Designing an antibody against a cystatin domain-containing protein

The target is a cystatin domain-containing protein from Valvatida, possibly just one domain of it: MANTKGTPGGWSDPMPATPKIQGYADAVKPQVQEALGKDFAVYKAVLYIEQVVAGMNYKIKINVGGTNFIHVLLFVSLQGLVEFNQAWGGLKEDDPLEPPK

The starting antibody Fv, with heavy and light chains each numbered sequentially, is: VH: QVQLVQSGAEVKKPGASVKVSCKASGYSLTDFFIHWVRQAPGQRLEWMGWIIAFNGVTKYSQKFQGRVTITRDTSASTAYMELSSLRSEDTAVYYCAGQSTKGYHRGGLEYWGQGTLVTVSS VL: DIQMTQSPSTLSASVGDRVTITCRASQSVFGDLAWYQQKPGKAPKLLIYDVSNLHSGVPSRFSGSGSGTEFTLTISSLQPDDFATYYCQQDFLFTYTFGQGTKVEIK

Here is the predicted structure of the unmutated complex.
């Protein structure tokens, strides 16, 4: 995929979550819960990074209660389809949002 | 400093095509979505489409699908918009505009060309 | 297609007035809304992105608010330089639609 040298279409710096980002996080919540084996009563997006592709990749930091955080990777197509990719559990607020490997 | 410089005014007859260029300087074209937006005299701004310059992916407004083609030449740091089957209602100023594909300010159309008047008359 | 409707189409105001322009979307655009200023014979200029974020170099008298389908641009104290036409624009799902514009005339 076409990050020539990783610069054009690179990942952004972290930004505060927006209602749109919360909406994407909500859309994949069932898959997130399945992947992590937990149901989340608290599920609030706080930060995200994004990458322009043929659509948009998002990695989202989500508060799941108190000091507990998860990260979620998802893709939004040019037609608005939201696709879950991966989730990481057991994180803290200061675990950095980093581009996926 | 990013600058978008467009080709000069054009006069065309109905049924012809026009191709407008938009040259980027001070930054790499590949850092942007390049949008094309037109404005007929006294009318609203009208989005026509964009190209992601680094990968060539395009999206067109439904209104212009089938008549508009947006391309780029990264080695020339230039984007192009071609509008075919011109009609008198296509008389407008055509703008190119840049929106970052990088980093931290992806909200709006930050950089604008000076505009290119295209006049379609018989 | 998401339609963007601005009101009013034209307004007249004096220097120092508080000016409010509204923009309504035909469906939720969440926070994917920008505002532009355009003066006669010039390209549009970005004022505000993502509803409320001022673009670099934009005076603090400009502010934006709203959510979902209803958005407002406010100029807290109108200045002579603010005579222009203002456009809202949504960019939800990689499509872009402008409102019809609001012309601000200084009395």
């Amino acid at each position: 995929m076409a990050n020539t040298k990783g610069t054009p279409g690179g990942w952004s710096d972290p930004m505060p979550a927006t209602p749109k980002i919360q909406g994407y996080a909500d859309a994949v919540k069932p898959q997130v819960q399945e992947a992590l084996g937990k149901d989340f009563a608290v599920y609030k997006a706080v930060l995200y990074i994004e990458q322009v592709v043929a659509g948009m990749n998002y990695k989202i930091k989500i508060n799941v209660g108190g000091t507990n955080f998860i990260h979620v990777l998802l893709f939004v197509s040019l037609q608005g389809l939201v696709e879950f990719n991966q989730a990481w559990g057991g994180l803290k607020e200061d675990d950095p949002l980093e581009p996926p490997k | 400093q990013v600058q978008l410089v467009q080709s000069g005014a054009e006069v065309k007859k109905p049924g012809a095509s026009v191709k407008v260029s938009c040259k980027a300087s001070g930054y790499s074209l590949t850092d942007f979505f390049i949008h094309w937006v037109r404005q007929a005299p006294g009318q609203r701004l009208e989005w026509m489409g964009w190209i992601i310059a680094f990968n060539g992916v395009t999206k067109y407004s439904q209104k212009f699908q089938g008549r508009v083609t947006i391309t780029r030449d990264t080695s020339a740091s230039t984007a192009y918009m071609e509008l075919s089957s011109l009609r008198s209602e296509d008389t407008a100023v055509y703008y190119c505009a840049g929106q970052s594909t990088k980093g931290y300010h992806r909200g709006g159309l930050e950089y604008w060309g000076q505009g290119t008047l295209v006049t379609v008359s018989s | 297609d998401i339609q963007m409707t601005q009101s009013p189409s034209t307004l007249s105001a004096s220097v120092g007035d508080r000016v409010t322009i509204t923009c309504r979307a035909s469906q939720s655009v969440f926070g994917d809304l920008a505002w532009y200023q355009q003066k006669p014979g010039k390209a549009p200029k970005l004022l505000i992105y993502d509803v409320s974020n001022l673009h670099s170099g934009v005076p603090s008298r400009f502010s934006g608010s709203g959510s979902g389908t209803e958005f407002t641009l406010t100029i807290s104290s109108l200045q002579p330089d603010d005579f222009a036409t203002y456009y809202c624009q949504q960019d939800f799902l990689f499509t872009y639609t402008f409102g019809q514009g609001t012309k601000v005339e200084i009395k």

Every structure and binding outcome here is a computed prediction, not a measurement.

We begin with heavy Thr30Gln/heavy His105Asp/light Leu93Ile, which is predicted to bind more tightly than the start. In CDR-H3, His105 makes no lasting contact, whereas Asp105 forms a salt bridge with target Lys20 and hydrogen bonds to target Tyr58 and, through backbone, Glu50, despite sharing that glutamate's charge. Heavy Gln30 settles against target Pro8, and light Ile93 adds target Gln79 to its contact with Gly80. We cannot divide the credit, and all three swaps enter the baseline.

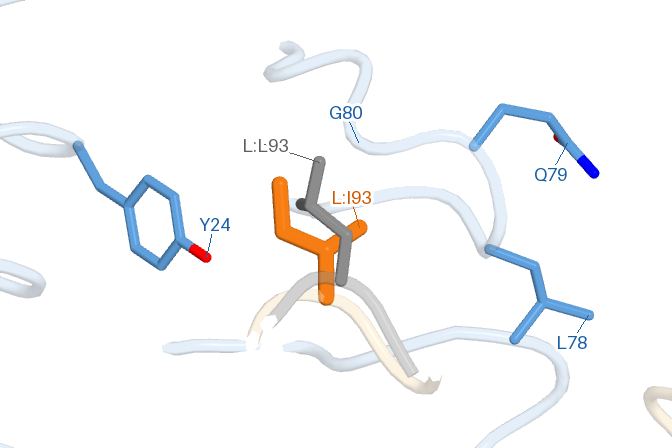
Light Leu93Ile near target Leu78, Gln79 and Gly80, with the old side chain gray, the new one orange and target residues blue. In every panel, a dashed line is a polar contact in that particular model; the text follows the consensus of the predictions, so the two can differ.

Next, heavy Asn55Phe/heavy Arg106Met/light Asp32Tyr ranks far lower than that baseline. It yields no reliable complex, so we can only reason from the old contacts. Light Asp32 pairs with target Lys20, a salt bridge tyrosine cannot make. Heavy Arg106 lies against target Met15, and heavy Asn55 skims target Val53 and Ala54. Any of the swaps could be responsible.

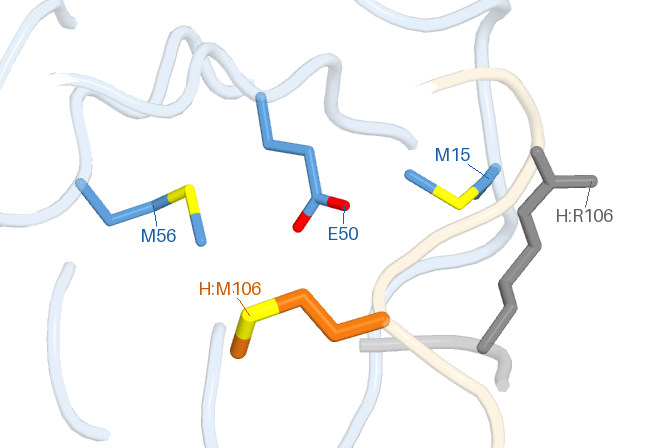
Heavy Arg106Met, laid onto the baseline's pose, near target Met15, Glu50 and Met56.

With heavy Phe33Val/light Phe30Trp/light Phe94Trp, predicted binding is much weaker, and again the placement is uncertain. In the baseline, heavy Phe33 rests on target Val52, light Phe30 on target Lys20, and light Phe94 on target Gly55, Met56 and Leu78. Valine may be too short, or a tryptophan too bulky.

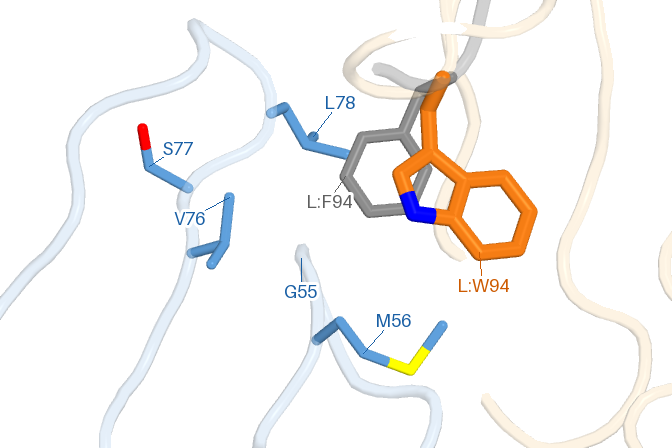
Light Phe94Trp beside target Gly55, Met56, Val76 and Leu78.

Heavy Ile52Val/light Phe94Met is predicted to be strongly deleterious, with no dependable arrangement of the complex. Both swaps stay hydrophobic, but the first trims a side chain touching target Val52, and the second replaces a flat ring with a flexible chain. Shape may matter as much as hydrophobicity here.

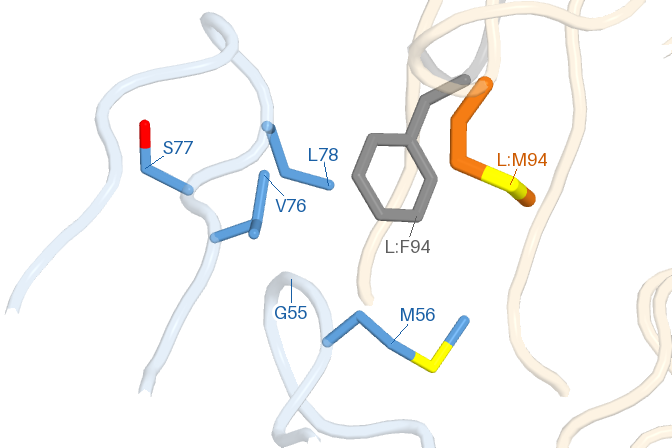
Light Phe94Met, overlaid on the baseline's pose, beside target Gly55, Met56 and Leu78.

The variant heavy Phe33Leu/heavy Thr101Leu/light Asp32Ser ranks lower. Heavy Leu101 keeps threonine's contact with target Val52, but heavy Leu33 loses its own. Light Ser32 gives up the salt bridge and only brushes target Lys20. A new backbone hydrogen bond between light Phe30 and that lysine apparently does not compensate.

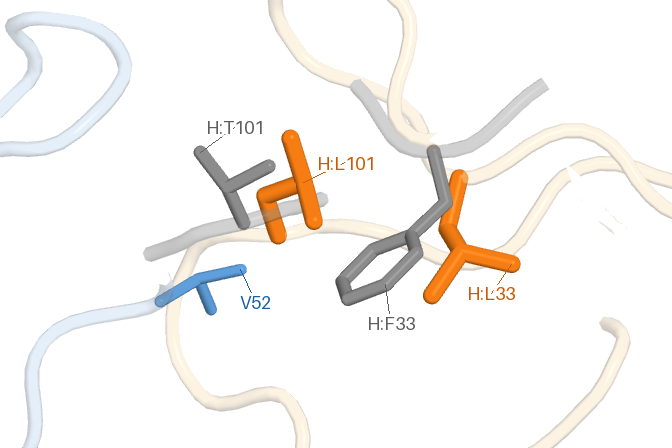
Heavy Thr101Leu and Phe33Leu around target Val52.

Now a single swap, heavy Gly103His, is predicted to be beneficial. Both glycine and histidine merely graze target Glu50, so the contacts do not explain the gain. Replacing glycine might restrain CDR-H3, but that is conjecture. His103 joins the baseline.

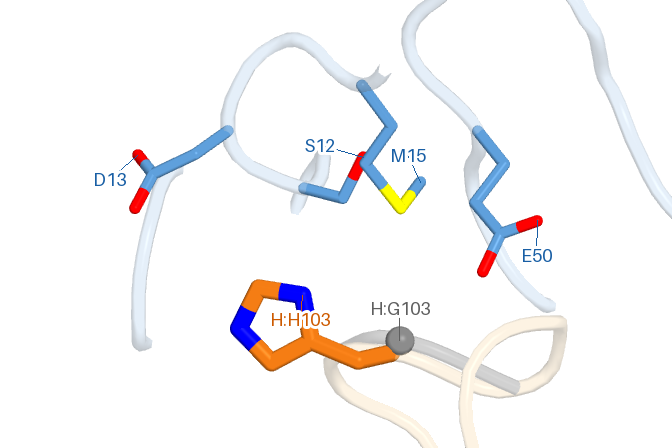
Heavy Gly103His near target Ser12, Asp13, Met15 and Glu50.

Heavy Thr101Met/light Asp32Gln is predicted to bind more weakly than this updated baseline. Heavy Met101 still touches target Val52. Light Gln32 stays against target Lys20, but a neutral hydrogen bond replaces the salt bridge. That suggests the charge is useful, although methionine may share the blame.

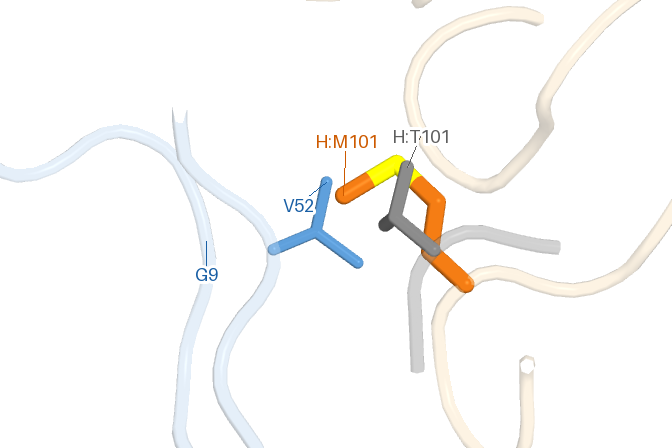
Heavy Thr101Met near target Gly9 and Val52.

For heavy Tyr104Leu/heavy Asp105Ser, predicted binding is far weaker. Tyr104 lies against target Met56 and makes a backbone hydrogen bond to target Glu50, and leucine keeps neither. Ser105 loses aspartate's salt bridge and hydrogen bonds, only skimming target Met15, Tyr48 and Glu50. Although light Phe30 picks up target Pro19, the tip of CDR-H3 seems to lose its hold.

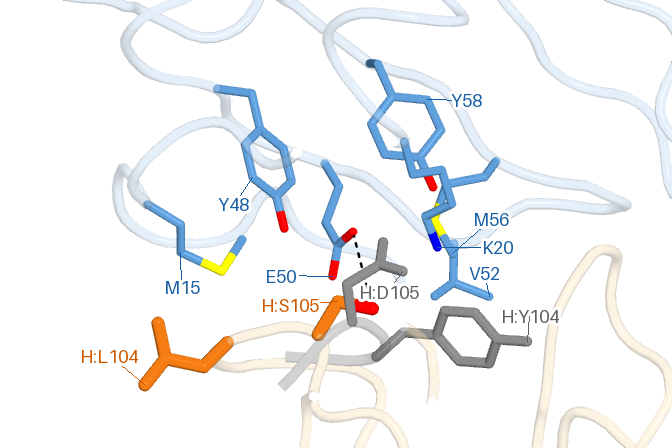
Heavy Asp105Ser and Tyr104Leu among target Lys20, Glu50, Met56 and Tyr58.

Light Phe94Gly, on its own, ranks far lower. Without the ring that covers target Gly55, Met56 and Leu78, no convincing complex emerges. This isolates the position, and suggests that the CDR-L3 phenylalanine is an anchor, though glycine may also loosen the loop.

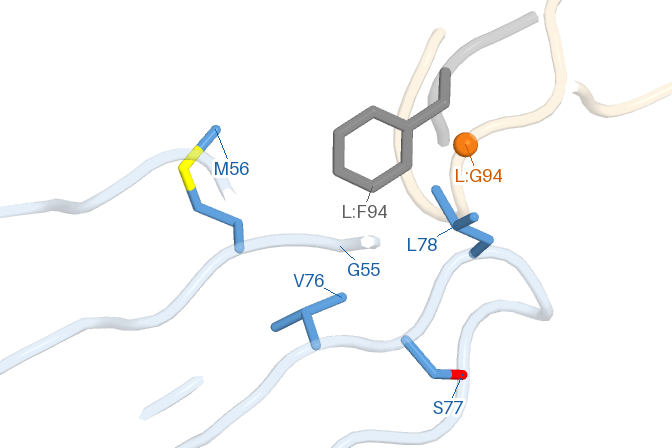
Light Phe94Gly facing target Gly55, Met56 and Leu78.

Heavy Phe33Thr/heavy Arg106Phe is predicted to bind much more weakly. Thr33 no longer holds target Val52, and Phe106 loses arginine's contact with target Met15. The effects spread, as heavy Gln30 leaves target Pro8 and heavy Thr101 leaves target Val52. Heavy Tyr104 moves against target Glu50 and Val52, apparently an inadequate substitute.

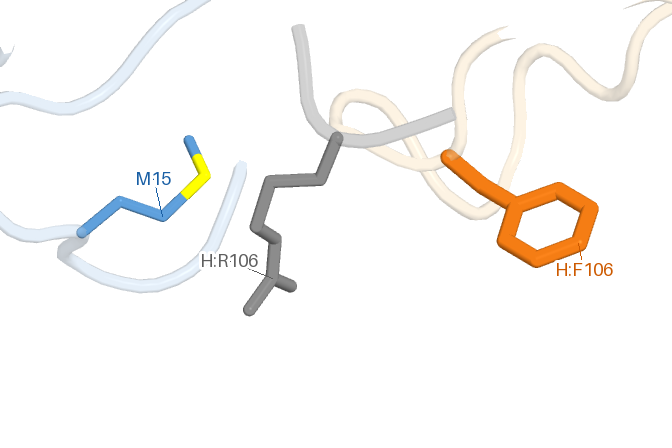
Heavy Arg106Phe near target Met15.

Taken alone, heavy Asp105Gly is predicted to be deleterious. Glycine retains none of aspartate's interactions with target Lys20, Glu50 and Tyr58. Removing the like charge beside Glu50 is thus not enough, and the site seems to reward a side chain that engages its polar groups.

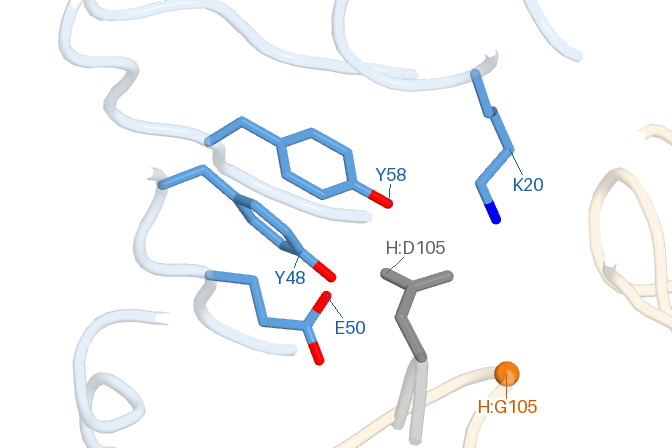
Heavy Asp105Gly near target Lys20, Tyr48, Glu50 and Tyr58.

The combination heavy Thr101Ser/heavy Asp105Gly/light Phe94Tyr ranks far lower, and its position on the target is unresolved. Gly105 alone costs less, so the other swaps probably add to the penalty. Heavy Ser101 lacks a methyl group to offer target Val52, while light Tyr94 brings a hydroxyl to a largely nonpolar patch. We cannot separate the two.

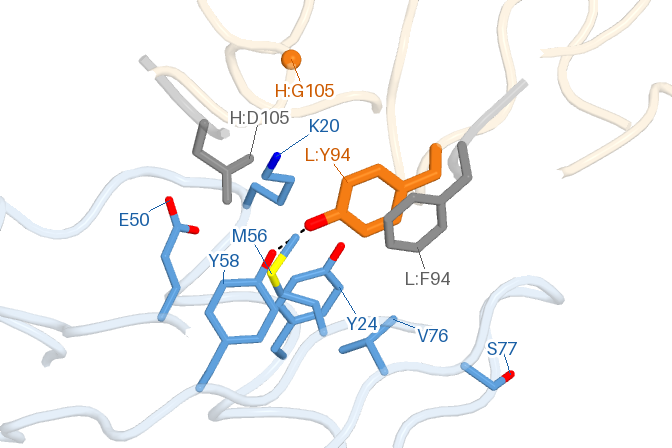
Light Phe94Tyr and heavy Asp105Gly with target Lys20, Glu50, Met56, Tyr58 and Val76.

With heavy Phe33Leu/heavy Phe54Leu, predicted binding is much weaker. Leu33 hardly reaches target Val52, and Leu54 keeps target Pro8 and Gly9 but lets go of that same valine. Heavy Asp105 gains a hydrogen bond to target Tyr48, yet the broad rings around Val52 appear to be worth more.

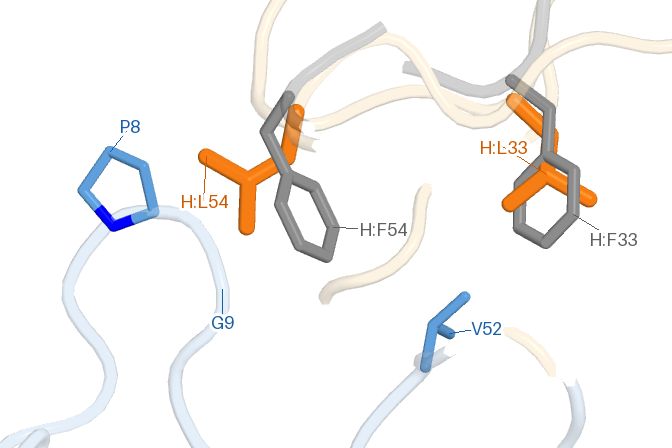
Heavy Phe54Leu and Phe33Leu by target Pro8, Gly9 and Val52.

Heavy Thr101Gln/heavy His103Asp/heavy Tyr104Phe is predicted to be strongly deleterious. Gln101 trades target Val52 for a hydrogen bond to the backbone of target Gly9. Asp103 makes no persistent contact and may be repelled by target Glu50. Phe104 keeps target Met56, but both it and heavy Asp105 lose their backbone hydrogen bonds to Glu50, with Asp105 gaining one to target Lys20. The loop seems to sit differently.

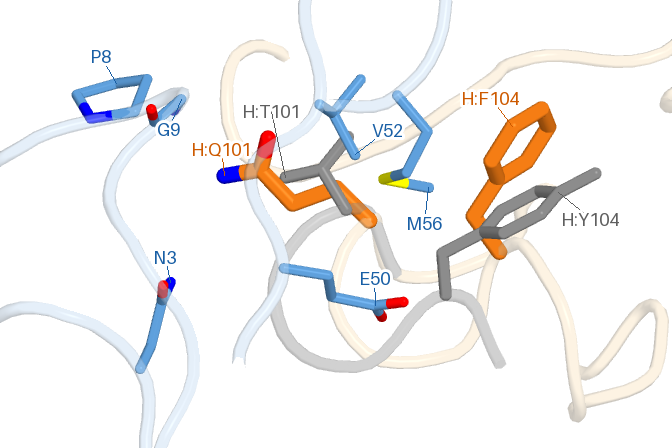
Heavy Thr101Gln and Tyr104Phe near target Gly9, Glu50, Val52 and Met56.

The variant heavy Asp105Thr/light Phe30Pro is predicted to bind more tightly. Thr105 keeps the hydrogen bond to target Tyr58 and the backbone bond to target Glu50. It also replaces the like-charge encounter with a hydrogen bond to Glu50, and nestles against target Ile21 and Tyr48. Its salt bridge to target Lys20 is gone, but light Asp91 now forms one, and heavy Arg106 gains target Thr18 and Tyr48.

Light Phe30 has no consistent contact in the baseline by this point, and proline only grazes target Lys20. Threonine, with both a hydroxyl and a methyl, is the likelier explanation, though it is never tested alone. Both swaps are carried forward.

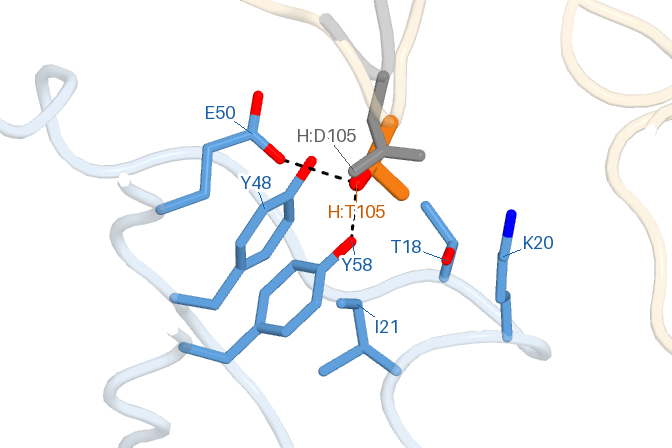
Heavy Asp105Thr among target Lys20, Ile21, Tyr48, Glu50 and Tyr58.

Against that baseline, heavy Phe54Leu/heavy Tyr104Arg/light Asp32Glu ranks far lower. Light Glu32 preserves the salt bridge to target Lys20, but the binder shifts. Heavy Leu54 leaves target Pro8, Gly9 and Val52 for Thr7, and heavy Arg104 leaves target Glu50 and Met56 for Pro16. Heavy Thr105 also loses target Ile21 and Tyr48. The missing rings are plausible causes, though neither swap is isolated.

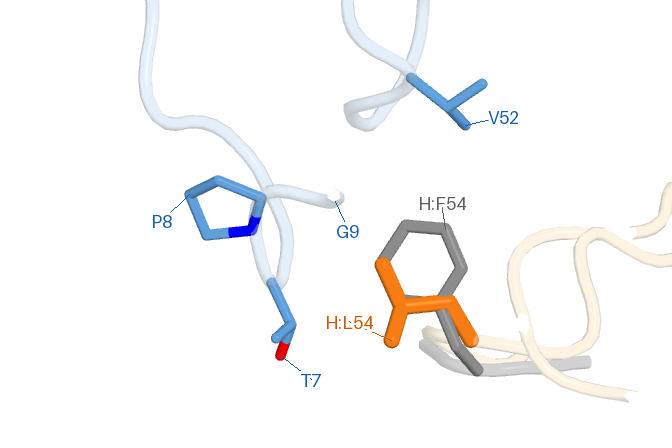
Heavy Phe54Leu near target Thr7, Pro8, Gly9 and Val52.

The best design overall therefore carries heavy Thr30Gln/Gly103His/His105Thr and light Phe30Pro/Leu93Ile. It ranks far higher than the start, with a confidently modelled interface.

Its sequence is: VH: QVQLVQSGAEVKKPGASVKVSCKASGYSLQDFFIHWVRQAPGQRLEWMGWIIAFNGVTKYSQKFQGRVTITRDTSASTAYMELSSLRSEDTAVYYCAGQSTKHYTRGGLEYWGQGTLVTVSS VL: DIQMTQSPSTLSASVGDRVTITCRASQSVPGDLAWYQQKPGKAPKLLIYDVSNLHSGVPSRFSGSGSGTEFTLTISSLQPDDFATYYCQQDFIFTYTFGQGTKVEIK

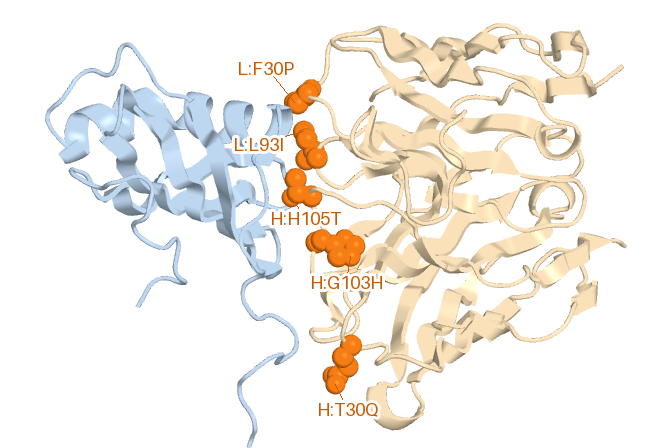
The whole final complex, with the target pale blue, the binder pale orange and side chains that differ from the start as orange spheres.

So what does this target want? The predictions favor nonpolar cover for target Val52, supplied by heavy Phe33, Ile52, Phe54 and the compact Thr101. They favor phenylalanine at light 94, against target Gly55, Met56, Val76 and Leu78. Heavy Trp50 and Lys59 also engage Leu78, but are never varied.

In CDR-H3, they favor histidine over glycine at 103, tyrosine at 104, and a small, uncharged hydrogen bonder with some nonpolar surface at 105, here threonine, facing target Glu50 and Tyr58. Heavy Arg106 spans target Met15, Thr18 and Tyr48. Target Lys20 is best served by acidic partners, here light Asp32 and Asp91.

What the predictions disfavor most clearly is glycine at light 94 or heavy 105. With less certainty, since those swaps come in groups, they also argue against other replacements for light Phe94, shrinking the rings around target Val52, replacing heavy Tyr104 or Arg106, and neutralizing light Asp32.